Mutating a nanobody against a bacterial transcriptional repressor

The nanobody covers a two-part surface on its target, a bacterial transcriptional repressor. One part is helical, with charged and hydrophobic side chains, and the other is a cysteine-rich patch with exposed backbone. All structures and changes in binding described here are computed, not measured.

Target sequence: MTRDTKQRRAIREVFTREHRPLSTDEVLDAGRMLVPSLGIATVYRTINSLSAEGWIHPVDLPGEPARYERCGKPHHHHFICRGCGLAFDVAACPEDVERLAPPGFAVDAHELVLYGRCPGCCQA

Starting nanobody: QVQLVESGGGLVQAGGSLRLSCAASRRLSGFVFIAWFRQAPGKEREFVAKIIIRRGTTTYGDSVKGRFTISRDNAEYLVYLQMDSLKPEDTAVYYCAARSLLSYPGYYEVPDYWGQGTQVTVSS

This is the structural model for those sequences.
């Protein structure tokens, strides 16, 4: 039985407030805004626990550190900001994606990753 | 909860230098960026400088490029604005601002925390 510590509640709060994939370092840094004494070992243990109970799941983006997000989200894609390094959700999905496949091929799934700069990094 | 406190303002002769400090009540790693803005009487608030915390990238407003430098200390709670070759037109209230890593979706380009400001006056 996993106890409901202030550290565990802070990590859940981070995932609830941040509607985007988070790396372990981002969870630590954001969690420290709520509980300044939060340590990386606690973050790893809590992420493993939350993953085991199906509350979060890993998000594997090519060339990116391991990230995690809340389970139960509808189909979505991702945007990687090359300025700040944060990942963001993209709810939009291109229409007629299956038309990109060669004739006679059946499409089972697709993933879209966009790279660029978020609004905070576009400001000059 | 999160607080930003500016210090180091004052009166300085044209051509002189001044260093402003912004003390954060949380580790800098909990922010996406820390920025300086300024506002002279009767004018709109003007962007001065920004540092992207996780990448160390800096950007500057056109009117201060080459004269001002934004940096952070090794203790991870302070951001500095070194102001060299000061001109009378640099006279303004200078504000430290920050964008939190722990935020709700929305206006990622907009700071979510502001300091109270510090007056800088450059005499002829």
């Amino acid at each position: 039985m996993t106890r409901d510590t202030k550290q565990r509640r802070a990590i859940r709060e981070v995932f609830t407030r941040e509607h985007r994939p988070l790396s372990t370092d981002e969870v630590l840094d954001a969690g420290r805004m709520l509980v300044p004494s939060l340590g990386i070992a606690t973050v790893y243990r809590t992420i493993n626990s939350l993953s085991a109970e199906g509350w979060i799941h890993p998000v594997d983006l090519p060339g990116e550190p391991a990230r995690y997000e809340r389970c139960g989200k509808p189909h979505h894609h991702h945007f990687i900001c090359r300025g700040c390094g944060l990942a963001f959700d993209v709810a939009a999905c291109p229409e007629d994606v299956e038309r990109l496949a060669p004739p006679g091929f059946a499409v089972d799934a697709h993933e879209l990753v966009l790279y660029g700069r978020c609004p905070g990094c576009c400001q000059a | 909860q999160v607080q930003l406190v500016e210090s180091g303002g004052g009166l300085v002769q044209a051509g002189g230098s001044l260093r402003l400090s912004c003390a954060a009540s949380r580790r800098l790693s909990g922010f996406v960026f820390i920025a300086w803005f300024r506002q002279a009487p009767g004018k709109e608030r003007e962007f001065v400088a920004k540092i992207i915390i996780r990448r160390g990238t800096t950007t500057y407003g056109d009117s201060v490029k080459g004269r001002f430098t934004i940096s952070r200390d090794n203790a991870e709670y302070l951001v500095y604005l070194q102001m060299d070759s000061l001109k009378p037109e640099d006279t303004a209230v200078y504000y430290c601002a920050a964008r939190s890593l722990l935020s709700y979706p929305g206006y990622y380009e907009v700071p979510d925390y502001w300091g109270q400001g510090t007056q800088v006056t450059v005499s002829s």

Residues are numbered sequentially along each chain, without an antibody numbering scheme. Every mutation is in the nanobody and is made on the baseline, the best design so far.

1. The mutant with L to Y at position 102 and P to E at position 105, both in CDR3, looks like a large step backward in predicted binding. L102 originally nestles against target V14, R17, M33 and L34, and P105 against target H19. The mutant has no reliable modelled pose. Tyrosine may be too bulky here, but the two effects cannot be separated.

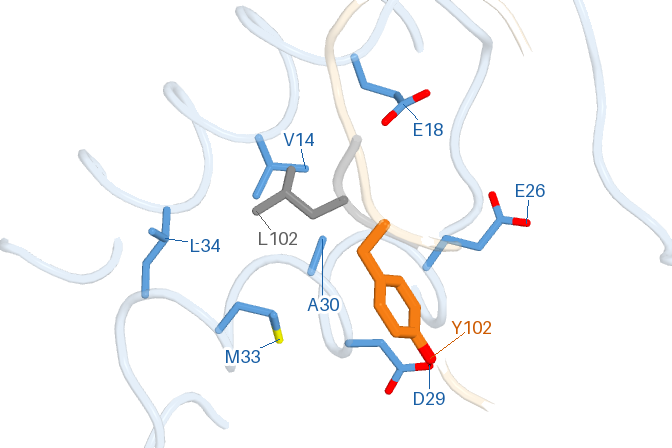
L to Y at position 102 near target V14, M33 and L34, with the old side chain gray, the new one orange and target residues blue. Only one of the repeated predictions is pictured each time, with dashes for its possible hydrogen bonds; only those that persist from model to model count as bonds in the text.

2. For P to N at position 105 alone, predicted binding moves upward. The proline's contact with target H19 disappears, and asparagine finds no consistent partner, so the contacts do not explain the gain. Removing the proline ring may let CDR3 settle differently. N105 is carried forward.

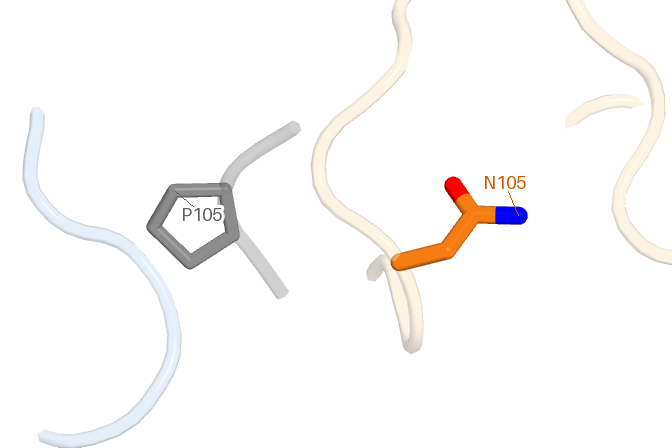
P to N at position 105, with the old nanobody laid onto the new pose and no target residue close enough to draw.

3. The mutant with E to G at position 109, in CDR3, is expected to bind more strongly than the baseline. Glutamate rests on target P119, whereas glycine only grazes P119 and G120. Meanwhile, nanobody V32 gains contact with target C84, and nanobody F33 with target G120, suggesting that removing the side chain allows a closer approach. G109 is kept.

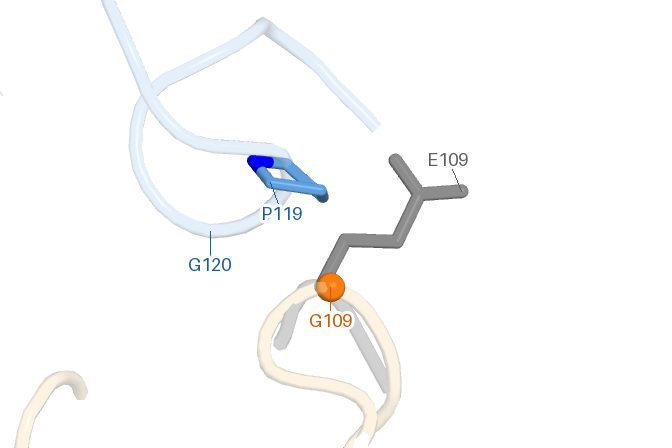
E to G at position 109, beside target P119 and G120.

4. With S to L at position 100 and L to M at position 102, the baseline is predicted to remain by far the better binder. Residue 100 only brushes target M33 in either form. M102 keeps the leucine's contacts and adds target E18 and A30, but CDR1 loses its hydrogen bonds to target M33 and D29 and its packing against R32. Local gains in CDR3 may thus come at a neighboring loop's expense.

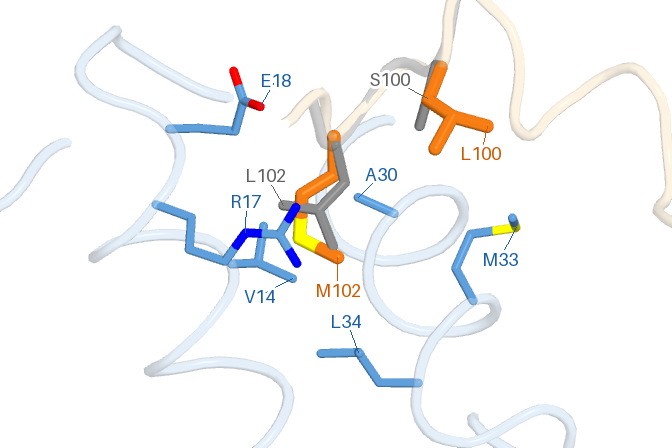
S to L at position 100 and L to M at position 102, with target V14, R17, E18, A30, M33 and L34.

5. After R to S at position 54, in CDR2, the modelled interface is much less stable. In this baseline the arginine only skims target E26, D29, C84 and L86, and serine actually adds a hydrogen bond to the C84 backbone. The loss may be electrostatic: R54 lies near acidic residues and forms a salt bridge with target D29 in the starting design.

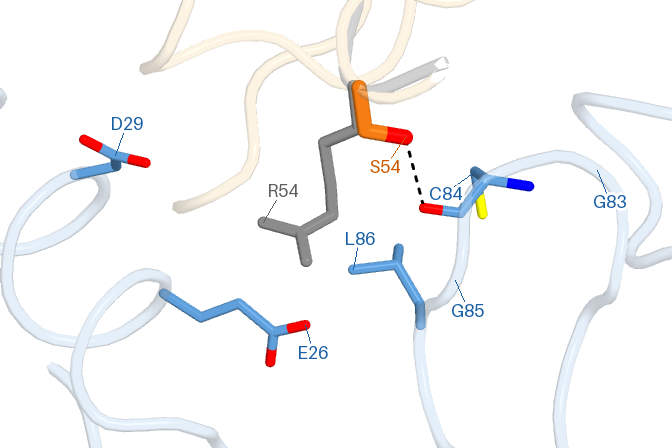
R to S at position 54, among target E26, D29, C84 and L86.

6. The mutant with V to I at position 32, in CDR1, and K to H at position 50, in CDR2, looks like a step backward in the prediction. I32 retains the valine's contact with target L86 but loses C84. H50 preserves the lysine's hydrogen bond to the target G120 backbone, though histidine is shorter and mostly uncharged. Either mutation could be responsible.

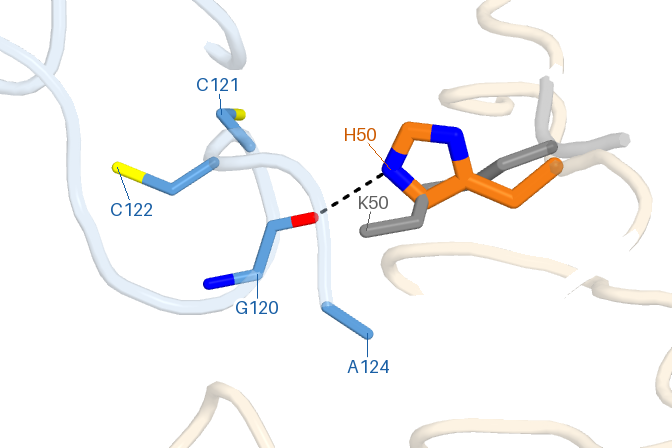
K to H at position 50, near target G120, C121, C122 and A124.

7. For G to L at position 30, in CDR1, together with G to Q at position 109, predicted binding falls steeply. G30 lightly touches target D29 and M33, as G109 does target P119 and G120. No dependable pose emerges for the mutant. Either glycine may occupy a space too tight for a side chain.

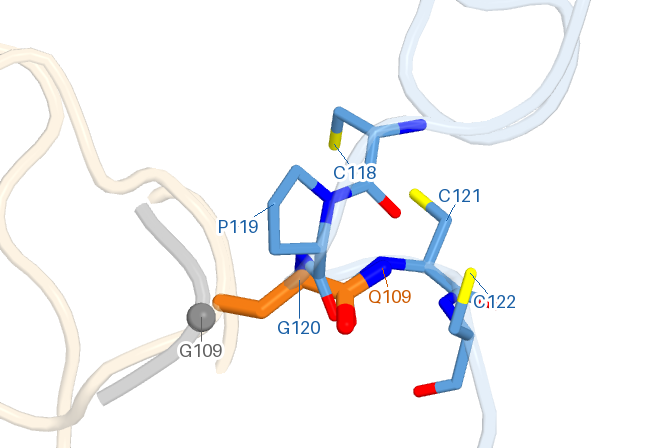
G to Q at position 109, with the mutant laid onto the earlier pose beside target C118 through C122.

8. The mutant with I to Y at position 52 and R to H at position 55, both in CDR2, is expected to bind far more weakly than the baseline. I52 lies against target C84 and C121, and R55 against C84. The mutant cannot be placed with confidence, perhaps because of added bulk at 52, lost charge at 55, or both.

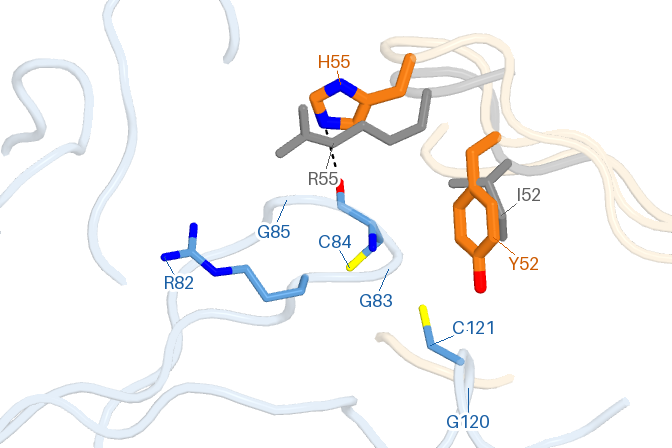
I to Y at position 52 and R to H at position 55, near target R82, C84 and C121.

9. With G to L at position 109 alone, the baseline is predicted to stay well ahead. Leucine presses on target P119 where glycine only grazes it, but nanobody F33 loses target G120. This mirrors the removal of glutamate and suggests that a side chain here props the surfaces apart.

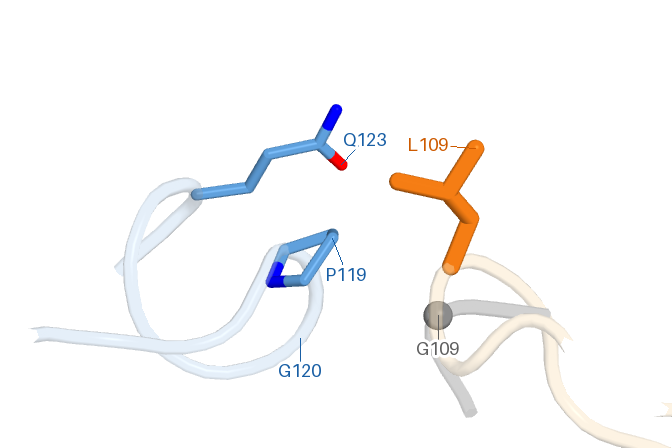
G to L at position 109, beside target P119, G120 and Q123.

10. After R to K at position 55, the modelled interface is about as stable as before. Both side chains lie against target C84, and both are long and positive, which plausibly makes them interchangeable. The baseline keeps R55.

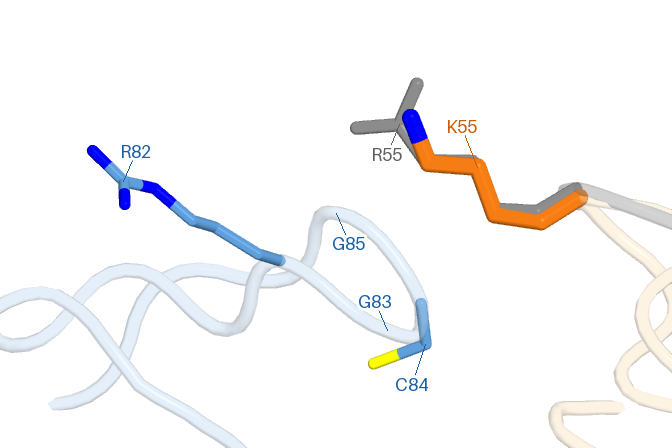
R to K at position 55, alongside target R82 through G85.

11. The mutant with S to R at position 29, in CDR1, and Y to D at position 107, in CDR3, looks like a large improvement in predicted binding. Arginine replaces serine's hydrogen bond to target D29 with a salt bridge, while D107 gives up the tyrosine's contact with target P119. Nanobody Y104 gains a backbone hydrogen bond to target E18 and packing against L86 and F88, although nanobody V32 leaves target C84 and L86. The charge pairing is an attractive explanation, but neither mutation is tested alone here. Both are carried forward.

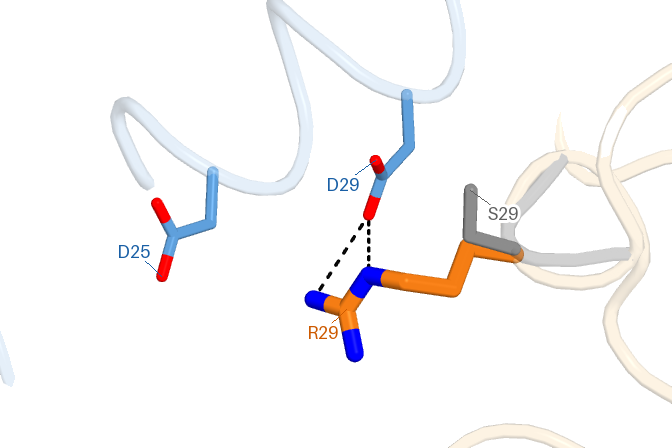
S to R at position 29, near target D25 and D29.

12. For R to E at position 55, predicted binding drops sharply. In this baseline R55 donates a hydrogen bond to the target R82 backbone and rests on C84. Glutamate instead meets target G83 and forms a salt bridge with target R117. CDR2 gains other contacts nearby, but nanobody R26 and R27 lose their hold around target R32, M33 and P36. The new salt bridge appears to come with a less favorable seating of the nanobody.

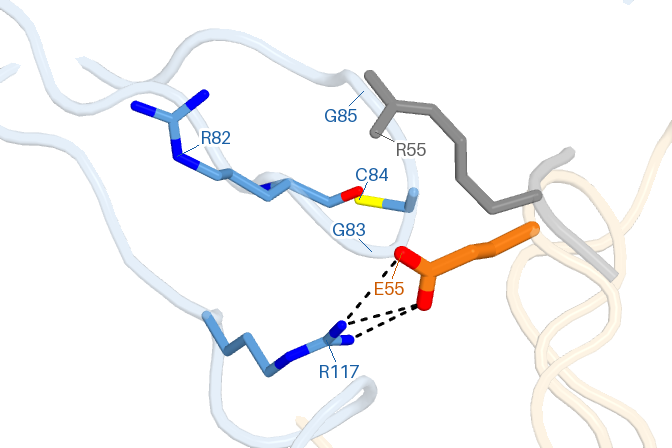
R to E at position 55, with target R82, G83, C84 and R117.

13. The mutant with L to K at position 101, in CDR3, is expected to bind much more weakly than the baseline. Leucine fits against target D29, A30 and L86. Lysine keeps only L86 of these and adds a backbone hydrogen bond to target R20, while nanobody R26 loses target M33 and P36. Despite the nearby aspartate, this site seems to suit a hydrophobic side chain.

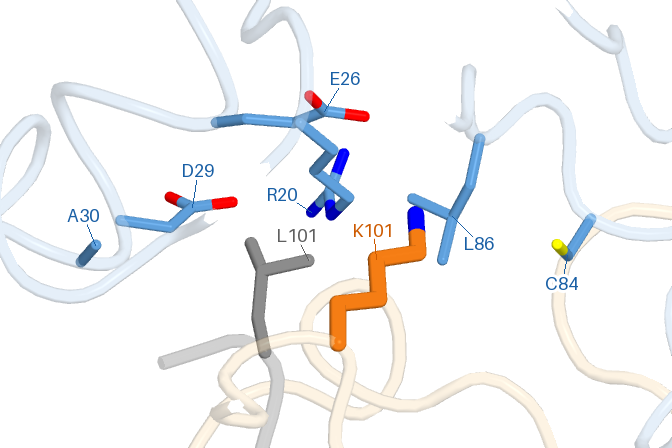
L to K at position 101, among target R20, D29, A30 and L86.

14. With F to T at position 31, in CDR1, and R to K at position 54, the baseline is predicted to remain much the stronger binder. T31 loses the phenylalanine's packing against target M33, and nanobody R26 also leaves M33. K54 keeps the positive charge but loses the salt bridge to target D29, merely brushing C84. The cost cannot be assigned to either mutation alone.

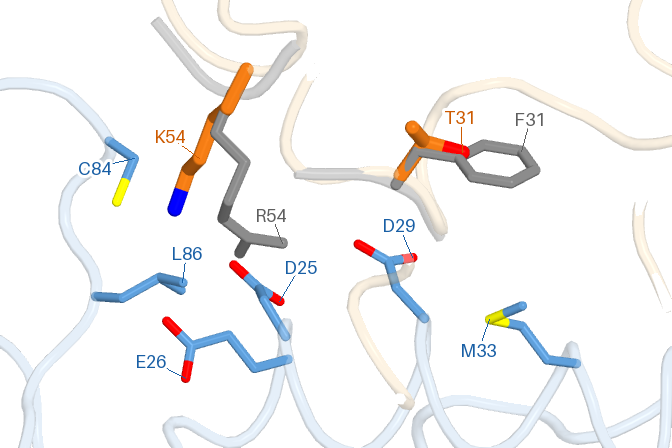
F to T at position 31 and R to K at position 54, near target D29, M33 and C84.

15. After G to W at position 30, the modelled interface is far less stable. Glycine sits close to target D29 and M33, and the tryptophan mutant has no trustworthy pose. As with the earlier leucine, the side chain may not fit, or the loop may need a backbone shape that glycine allows.

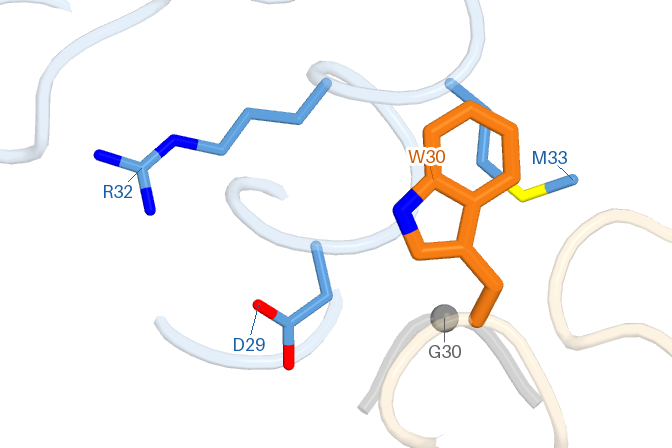
G to W at position 30, beside target D29, R32 and M33.

16. The mutant with R to Y at position 29 looks like a step backward in predicted binding. Tyrosine hardly reaches target D29, and the salt bridge is gone. Nanobody V32 regains target C84 and L86, but nanobody R27, K50 and Y104 lose hydrogen bonds. Because D107 is unchanged, this supports a contribution from R29 itself.

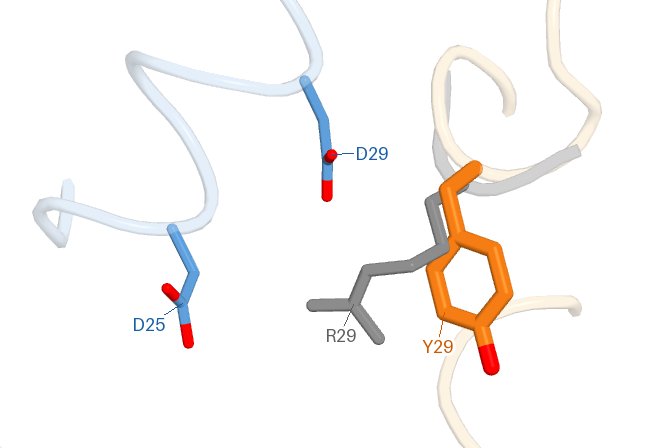
R to Y at position 29, near target D25 and D29.

17. For R to N at position 55, predicted binding moves downward. Asparagine hydrogen-bonds to the backbone of target G83 instead of R82 and loses the packing against C84. The salt bridge from nanobody R54 to target D29 also breaks. Taken with the lysine and glutamate mutants, this suggests that position 55 prefers a long, positive side chain.

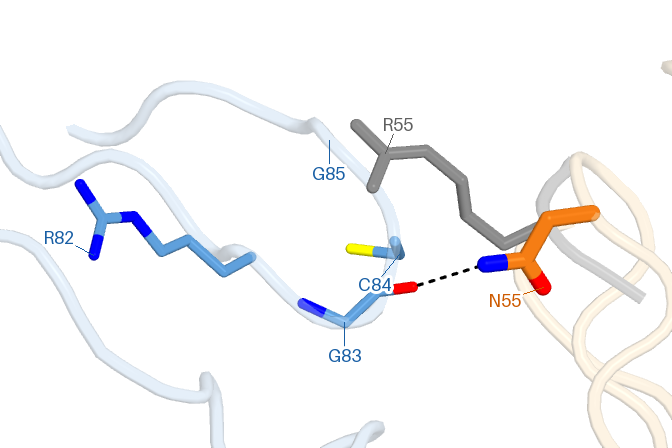
R to N at position 55, alongside target R82 through G85.

The best design is mutant 11, which carries R29, N105, D107 and G109. It is predicted to bind far better than the starting nanobody, with a confidently modelled interface. In this design, N105 does touch the target, hydrogen-bonding to the backbone of R17 and H19.

Final nanobody: QVQLVESGGGLVQAGGSLRLSCAASRRLRGFVFIAWFRQAPGKEREFVAKIIIRRGTTTYGDSVKGRFTISRDNAEYLVYLQMDSLKPEDTAVYYCAARSLLSYNGDYGVPDYWGQGTQVTVSS

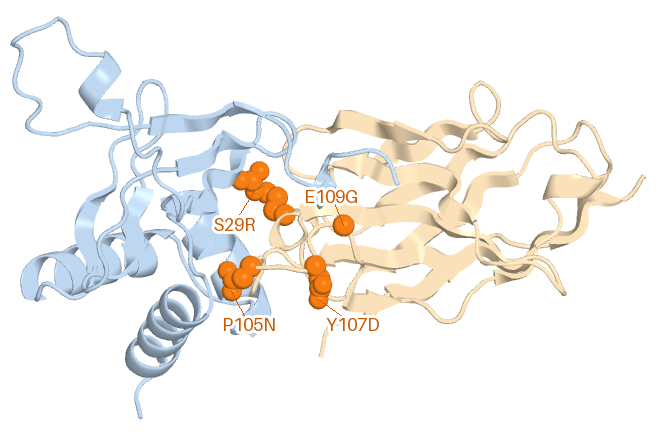
The whole final complex, with the target pale blue, the nanobody pale orange and side chains that differ from the start as orange spheres.

On this target, the predictions favor arginines at nanobody positions 29 and 54, facing target D29, and arginine or lysine at 55, against target C84. They favor leucine at 101, against target A30 and L86, and asparagine over proline at 105. Further hydrophobic contact comes from nanobody F31 on target M33, I52 on target C84 and C121, L102 on target L34, and Y104 and Y108 on target F88, though none is tested alone. Nanobody R26 and K50 supply hydrogen bonds to the target backbone.

The predictions disfavor bulk in place of the glycines at 30 and 109, lysine at 101, and loss of positive charge at 29, 54 or 55. They also disfavor new contacts gained while CDR1 loses its hold around target M33.